User: Which surface of the ribonuclease VapC does this minibinder cover?
Target: MTVLIAGTSGLFSLFDADAPEHAACRKAVADASHLVVSPLVLAELDYLLSTRVGPQAAHAALGHVRDRAAVRRYAVPEIEPHLSAALVTMRRYPQIGLTDTMNVVMAAEYHTDAILTLDRRHFRMVRPLTGHTAFRLWPDDCQ
Starting binder: MTIEELEALIEKYLEELFDVEDKGVFKKPSPEDKPKYEKEIEELHKKLADAYDALDKEIKKEA

In silico complex, binder last:
Amino acid sequence: MTVLIAGTSGLFSLFDADAPEHAACRKAVADASHLVVSPLVLAELDYLLSTRVGPQAAHAALGHVRDRAAVRRYAVPEIEPHLSAALVTMRRYPQIGLTDTMNVVMAAEYHTDAILTLDRRHFRMVRPLTGHTAFRLWPDDCQ
Amino acid sequence: MTIEELEALIEKYLEELFDVEDKGVFKKPSPEDKPKYEKEIEELHKKLADAYDALDKEIKKEA
Repeated sequence: MTVLIAGTSGLFSLFDADAPEHAACRKAVADASHLVVSPLVLAELDYLLSTRVGPQAAHAALGHVRDRAAVRRYAVPEIEPHLSAALVTMRRYPQIGLTDTMNVVMAAEYHTDAILTLDRRHFRMVRPLTGHTAFRLWPDDCQ
Repeated sequence: MTIEELEALIEKYLEELFDVEDKGVFKKPSPEDKPKYEKEIEELHKKLADAYDALDKEIKKEA
């Protein structure tokens, strides 16, 4: 069972029932041991759901994350302890933003190469901070 | 019920809630179906509230 780091695009597809990737993202999350959702991803998710679907959807998605964190299926870790590693990583890869950088750092913290994302371009440019050679981009690489 | 059984029940209700939210929240339902989904969501929240209350009581027996 794999720890899965939530990218914003993959997590948004979990809450967009009309998305082509919705079923694959639901399965990927169900197959993971845990889903790690940084607070930065939550902020981006809230913005996207509020503007593209509506505030009721954004509220339901936050409730979904809260409820699964309460039963330890999801984790919403603090970001403060990781800011130094994030700055080092952003200097190495200046074209990626803070949210994607934090997901790279979280992958190292949780000893995983698996990220739930549809944004292959950004993660092709970045190597895991661990000994893994490349990120596995779920749902496509889920096996 | 044991703590483990109550946690499993809560997870089951959370998955059911997610399925209903797919139909009634994470996409726009027809006006005819919207009240049905709202009622189903309300009923699941009541079931979850009862299950959380039962879990809290069971955890407190260990104190």

Model: It covers a mostly helical patch, where the target's Leu14, Phe15, Ala57 and Ala60 offer nonpolar surface near the positively charged Arg26 and Arg68. The structures and binding effects here all come from computation, with nothing measured. Each design modifies the template, meaning the best binder so far.

User: What happens with binder Leu14 to Ile, Glu15 to Asp, Val25 to Ile and Lys27 to Leu?

Model: Predicted affinity falls. The original residues reach both ends of the patch, from the target's Asp67 and Arg68 to Ala17 and Asp18. The new design cannot be placed reliably, so no substitution can be singled out.

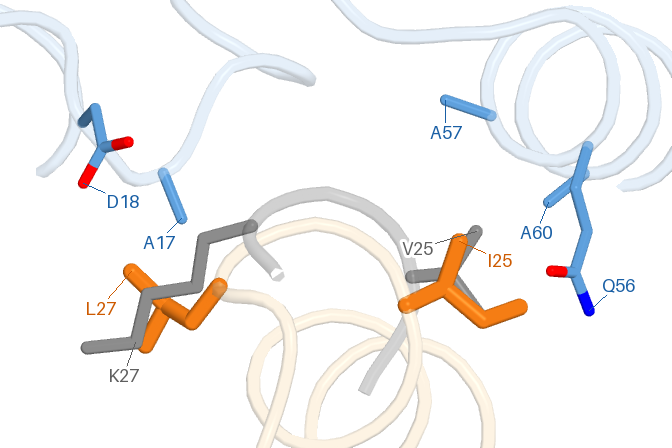
Val25 to Ile and Lys27 to Leu near target Ala17, Asp18, Gln56 and Ala57, with old side chains gray, new ones orange and target residues blue. Here and below, any dashes link polar atoms that lie close in one sampled model; the text goes by what most predictions agree on, which may be fewer bonds.

User: And Phe18 to Asp with Lys27 to His?

Model: Computed binding goes down sharply. The binder's Phe18 nestles among target Leu14, Phe15, Arg26 and His64. The new pose is uncertain, but putting a charge in that largely nonpolar site is probably costly; His27 may also contribute.

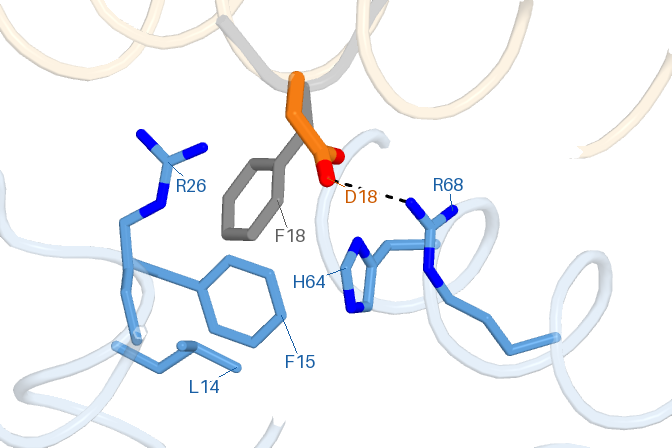
Phe18 to Asp beside target Leu14, Phe15, Arg26 and His64.

User: What about Phe26 to Gly alone?

Model: It is computed to be strongly unfavorable, with no dependable pose. This binder loop residue covers target Phe15, Ala57, Ala60 and Ala61. Glycine removes the ring and adds flexibility, suggesting that the side chain anchors the loop.

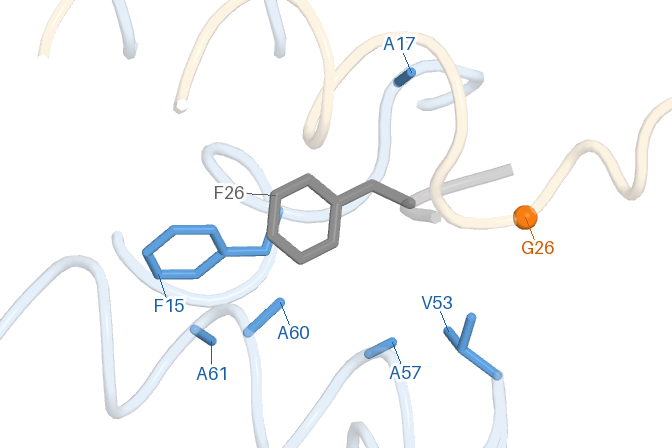
Phe26 to Gly, overlaid on the template's pose, near target Phe15, Ala57, Ala60 and Ala61.

User: Suppose Phe18 to Asp and Lys27 to His come with Val25 to Tyr and Phe26 to Leu?

Model: Predicted affinity falls steeply. Both phenylalanine rings go, and a bulky tyrosine replaces the valine touching target Gln56 and Ala57. The binder's placement is unclear, and the first pair already did similar damage, so little can be learned about Tyr25 or Leu26.

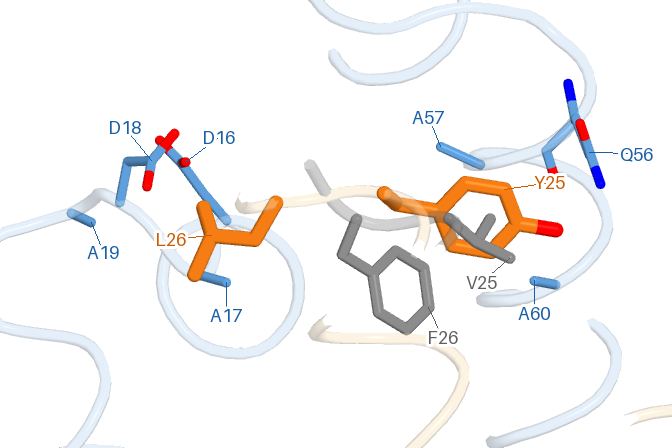
Phe26 to Leu and Val25 to Tyr, overlaid on the template's pose, near target Ala17, Gln56, Ala57 and Ala60.

User: How does Asp19 to Ile fare?

Model: Computed binding goes down. Asp19, on the binder's first helix, forms a salt bridge with target Arg26. Isoleucine cannot pair with that charge, a likely explanation, although its own contacts are unresolved.

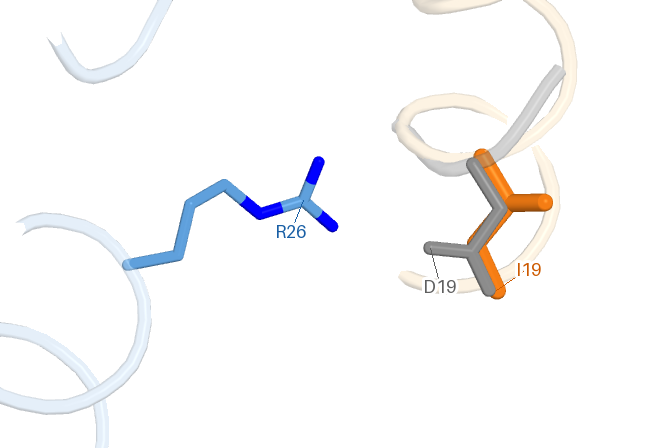
Asp19 to Ile beside target Arg26.

User: What of Leu14 to Met, Glu15 to Trp, Phe18 to Ala and Asp22 to Tyr?

Model: The combination is computed to be highly unfavorable. It removes the Phe18 ring and acids that pair with target Arg26 and Arg68. Any of these losses could matter, and no trustworthy pose emerges.

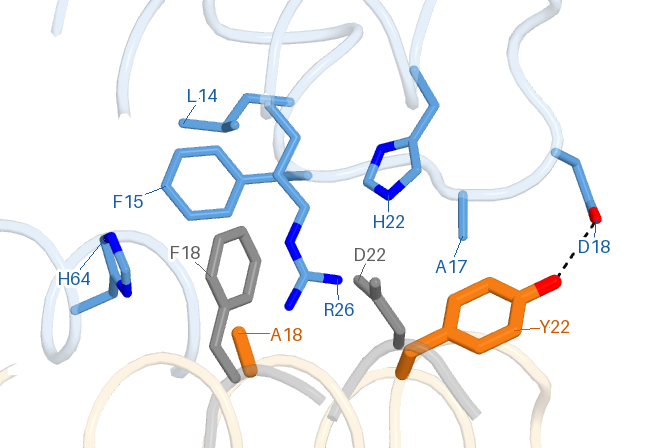
Asp22 to Tyr and Phe18 to Ala near target Leu14, Phe15, His22 and Arg26.

User: And Glu11 to Lys with Asp19 to His?

Model: Predicted affinity falls. Glu11 only grazes target Val71 and Arg73, but lysine would bring positive charge toward that arginine, while histidine gives up the acid facing Arg26. With the pose uncertain, these remain inferences.

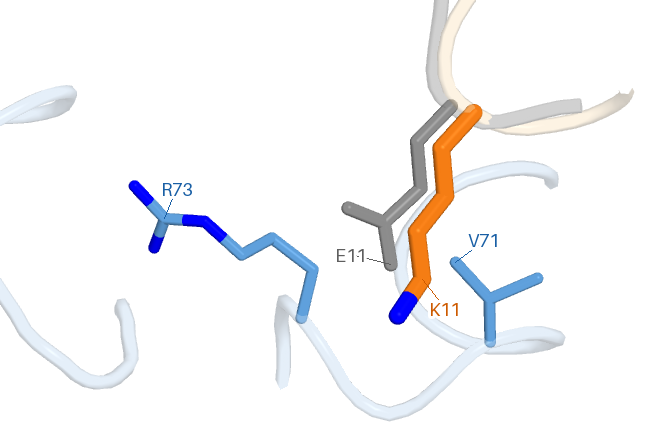
Glu11 to Lys near target Val71 and Arg73.

User: What do Asp22 to Glu and Lys27 to Arg do?

Model: Computed binding goes up, and this becomes the template. Glu22 keeps the hydrogen bond to target His22 and the salt bridge to Arg26, and now lies against both instead of Ala17. Where lysine simply touched target Ala17 and Asp18, Arg27 hydrogen bonds to the former's backbone and forms a salt bridge with the latter. Longer reach may help at either position.

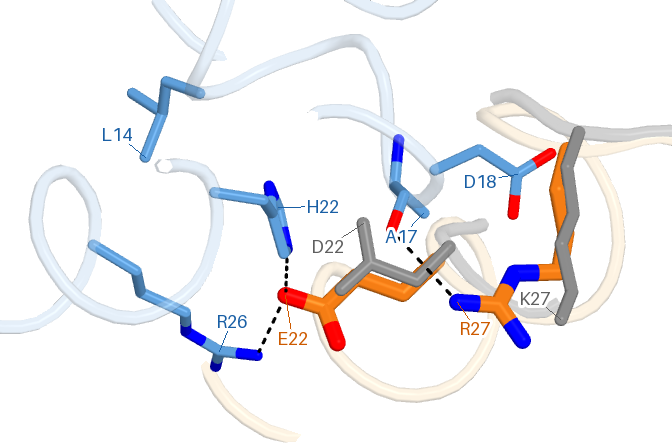
Asp22 to Glu and Lys27 to Arg with target Ala17, Asp18, His22 and Arg26.

User: What about Glu15 to Asp by itself?

Model: Predicted affinity is essentially unchanged, so the template stays. The shorter acid keeps the salt bridge to target Arg68 but loses the one to Arg26, perhaps cheaply because binder Asp19 and Glu22 also serve that arginine.

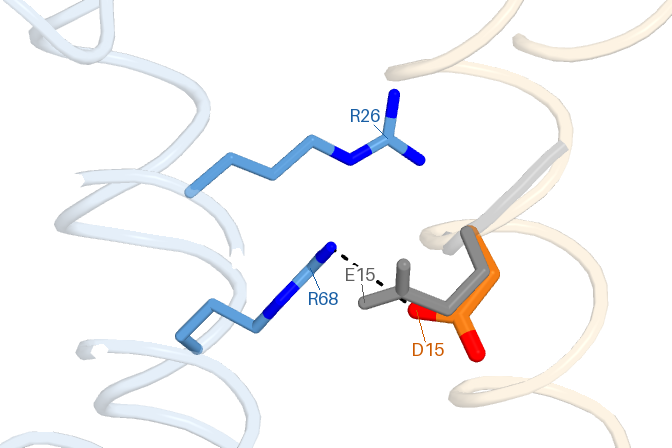
Glu15 to Asp with target Arg26 and Arg68.

User: And Leu14 to Thr?

Model: This is computed to be favorable and is carried forward. Threonine still rests against target Asp67 and Arg68, though a backbone hydrogen bond to Arg68 disappears. Binder Glu7 and Ile10 now touch target Val71, and Tyr52, on the second helix, hydrogen bonds to Asp67. The smaller side chain may let both helices settle closer.

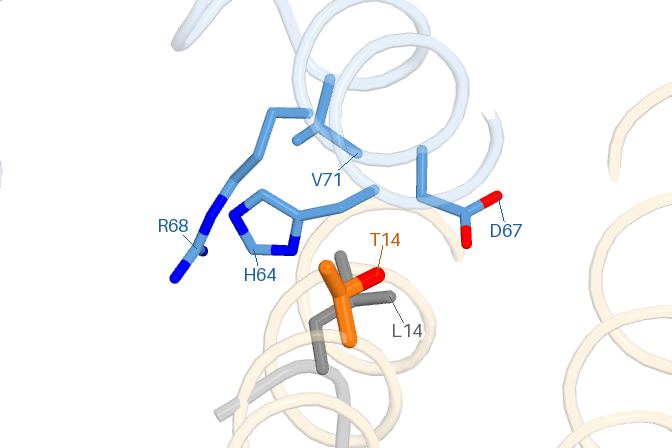
Leu14 to Thr near target Asp67, Arg68 and Val71.

User: How about Phe18 to Val with Glu22 back to Asp?

Model: Predicted affinity falls a long way, and the pose becomes unreliable. Aspartate faced target His22 and Arg26 in the starting design, so suspicion rests more on valine, which is nonpolar but probably too small to span target Leu14, Phe15 and His64.

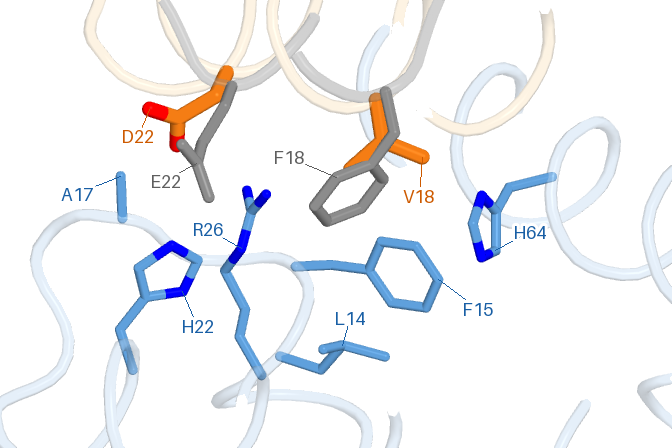
Phe18 to Val and Glu22 to Asp near target Leu14, Phe15, His22, Arg26 and His64.

User: What follows from Thr14 to Asn, Glu21 to Phe, Phe26 to Ser and Tyr52 to Asn?

Model: Computed binding goes far down. Losing the ring over target Phe15 echoes the glycine result. However, the contacts of Thr14 and Tyr52 with target Asp67 are also at stake, and Glu21, which brushes Ala60, becomes bulkier. Without a credible pose, the causes cannot be separated.

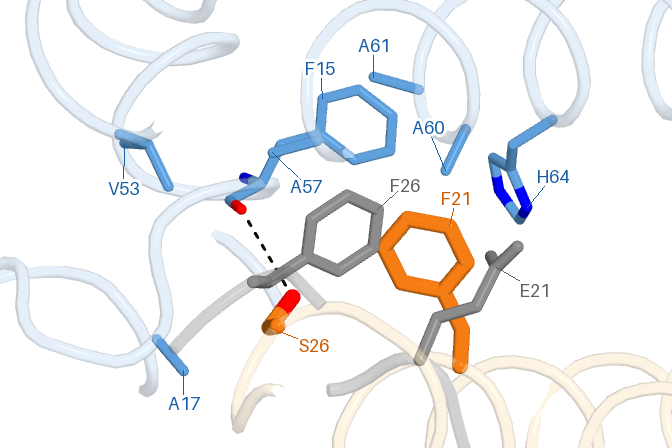
Phe26 to Ser and Glu21 to Phe near target Phe15, Ala57, Ala60 and His64.

User: And Glu7 to Asp with Ile10 to Asp?

Model: They are computed to be very unfavorable. Asp7 loses glutamate's contact with target Val71 and its salt bridge to Arg72. Asp10 leaves Val71 to pair with Arg68, as binder Glu11 now does too, while contacts with target Ala61, Asp67 and Ala70 slip elsewhere. The new salt bridges apparently cannot make up for these losses.

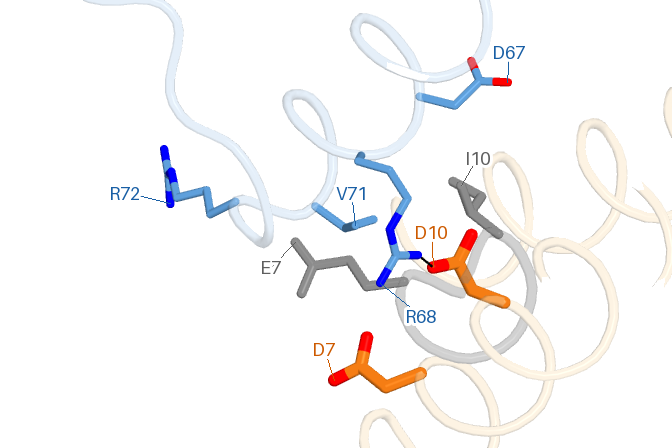
Ile10 to Asp and Glu7 to Asp near target Arg68, Val71 and Arg72.

User: What about Glu11 to Asp, Glu15 to Asp, Phe26 to Tyr and Asp56 to Glu?

Model: Predicted affinity rises, making this the template. Asp11 retains the salt bridge to target Arg73, touches Val71, and gains a salt bridge and backbone hydrogen bond with Arg68. Asp15 also pairs with Arg68, which Glu15 only skimmed in the preceding template. Tyr26 preserves the ring's contacts and adds hydrogen bonds to the backbone of target Ala60 and Ala61, presumably through its hydroxyl.

Binder position 56 makes no lasting contact either way, and Tyr52 lies less snugly against target Asp67. Asp11 and Tyr26 are plausible contributors, but neither is isolated.

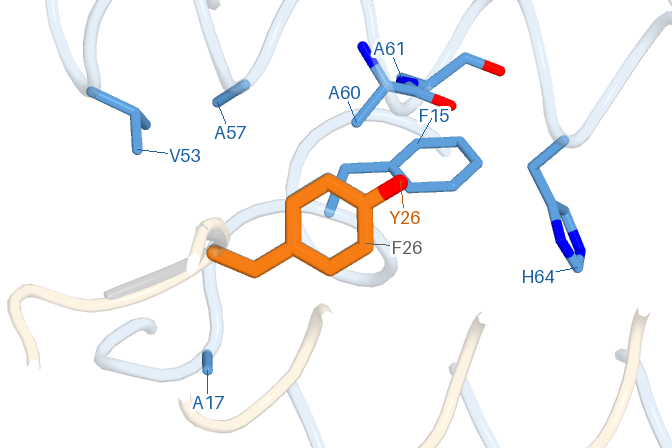
Phe26 to Tyr with target Phe15, Ala57, Ala60 and Ala61.

User: And Ile3 to Val with Asp11 to Leu?

Model: Computed binding goes down. Neither residue at binder position 3 engages the target steadily. Leu11 touches target Arg68, Val71 and Arg73 but forfeits the salt bridges and backbone hydrogen bond. That probably outweighs a new hydrogen bond from binder Thr14 to Arg68 and Tyr52's renewed packing against Asp67.

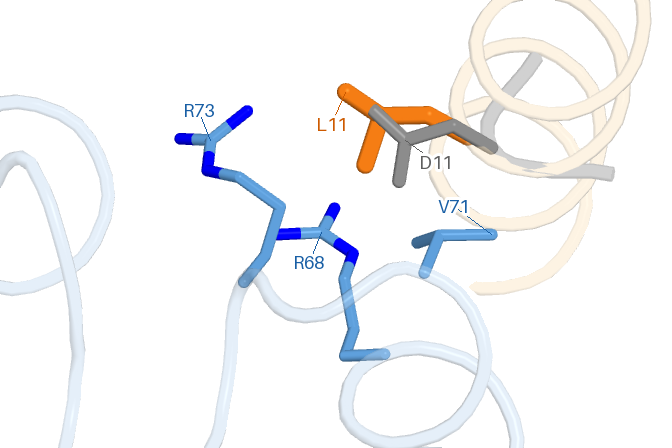
Asp11 to Leu among target Arg68, Val71 and Arg73.

User: What do Ile10 to Leu and Asp19 to Glu do?

Model: Predicted affinity holds about level, so the template stays. Leu10 still meets target Val71 and also touches Asp67, while Glu19 keeps the salt bridge to Arg26. Both preserve the original chemistry.

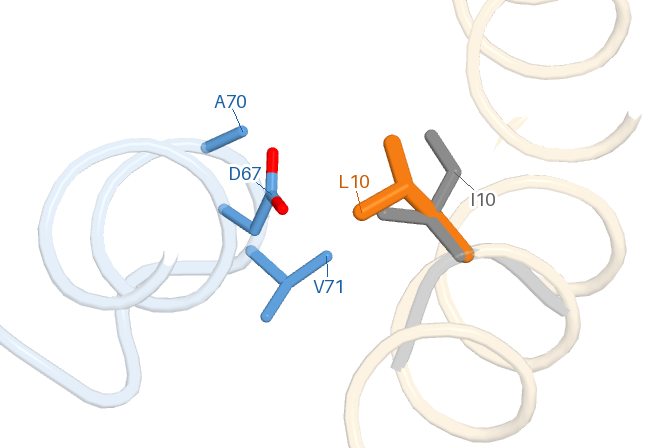
Ile10 to Leu near target Asp67, Ala70 and Val71.

User: Which design comes out best, and what does this target want?

Model: The best carries Glu11 to Asp, Leu14 to Thr, Glu15 to Asp, Asp22 to Glu, Phe26 to Tyr, Lys27 to Arg and Asp56 to Glu. Its predicted affinity is far above the starting binder's, and its interface is modelled with confidence.
Final binder: MTIEELEALIDKYTDELFDVEEKGVYRKPSPEDKPKYEKEIEELHKKLADAYDALEKEIKKEA

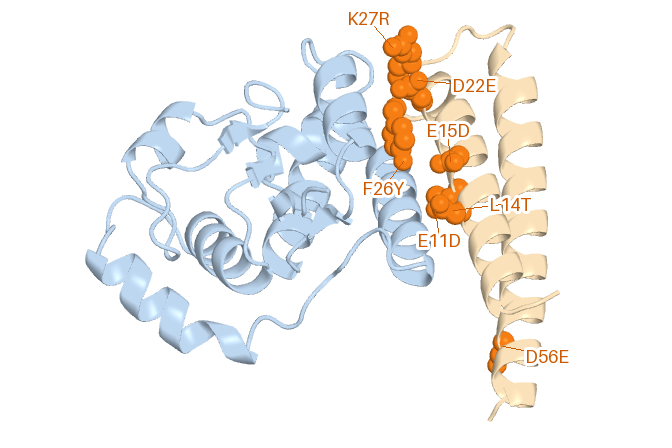
The whole final complex, with the target pale blue, the binder pale orange and side chains that differ from the start as orange spheres.

The predictions favor aromatic rings at binder positions 18 and 26, flanking target Phe15, with tyrosine at 26 able to hydrogen bond to the target's backbone. They favor acids at binder positions 7, 11, 15, 19 and 22, facing the target's arginines, and arginine at 27, facing target Asp18. Toward the other end, they favor a nonpolar residue at binder position 10 against target Val71, and a compact threonine at 14, with Tyr52 reaching target Asp67.

They argue against shrinking either ring, removing the charge at position 11 or 19, and trading the Val71 contacts for short acids. Only the substitutions at positions 14, 15, 19 and 26 appear singly, so the other preferences are less certain.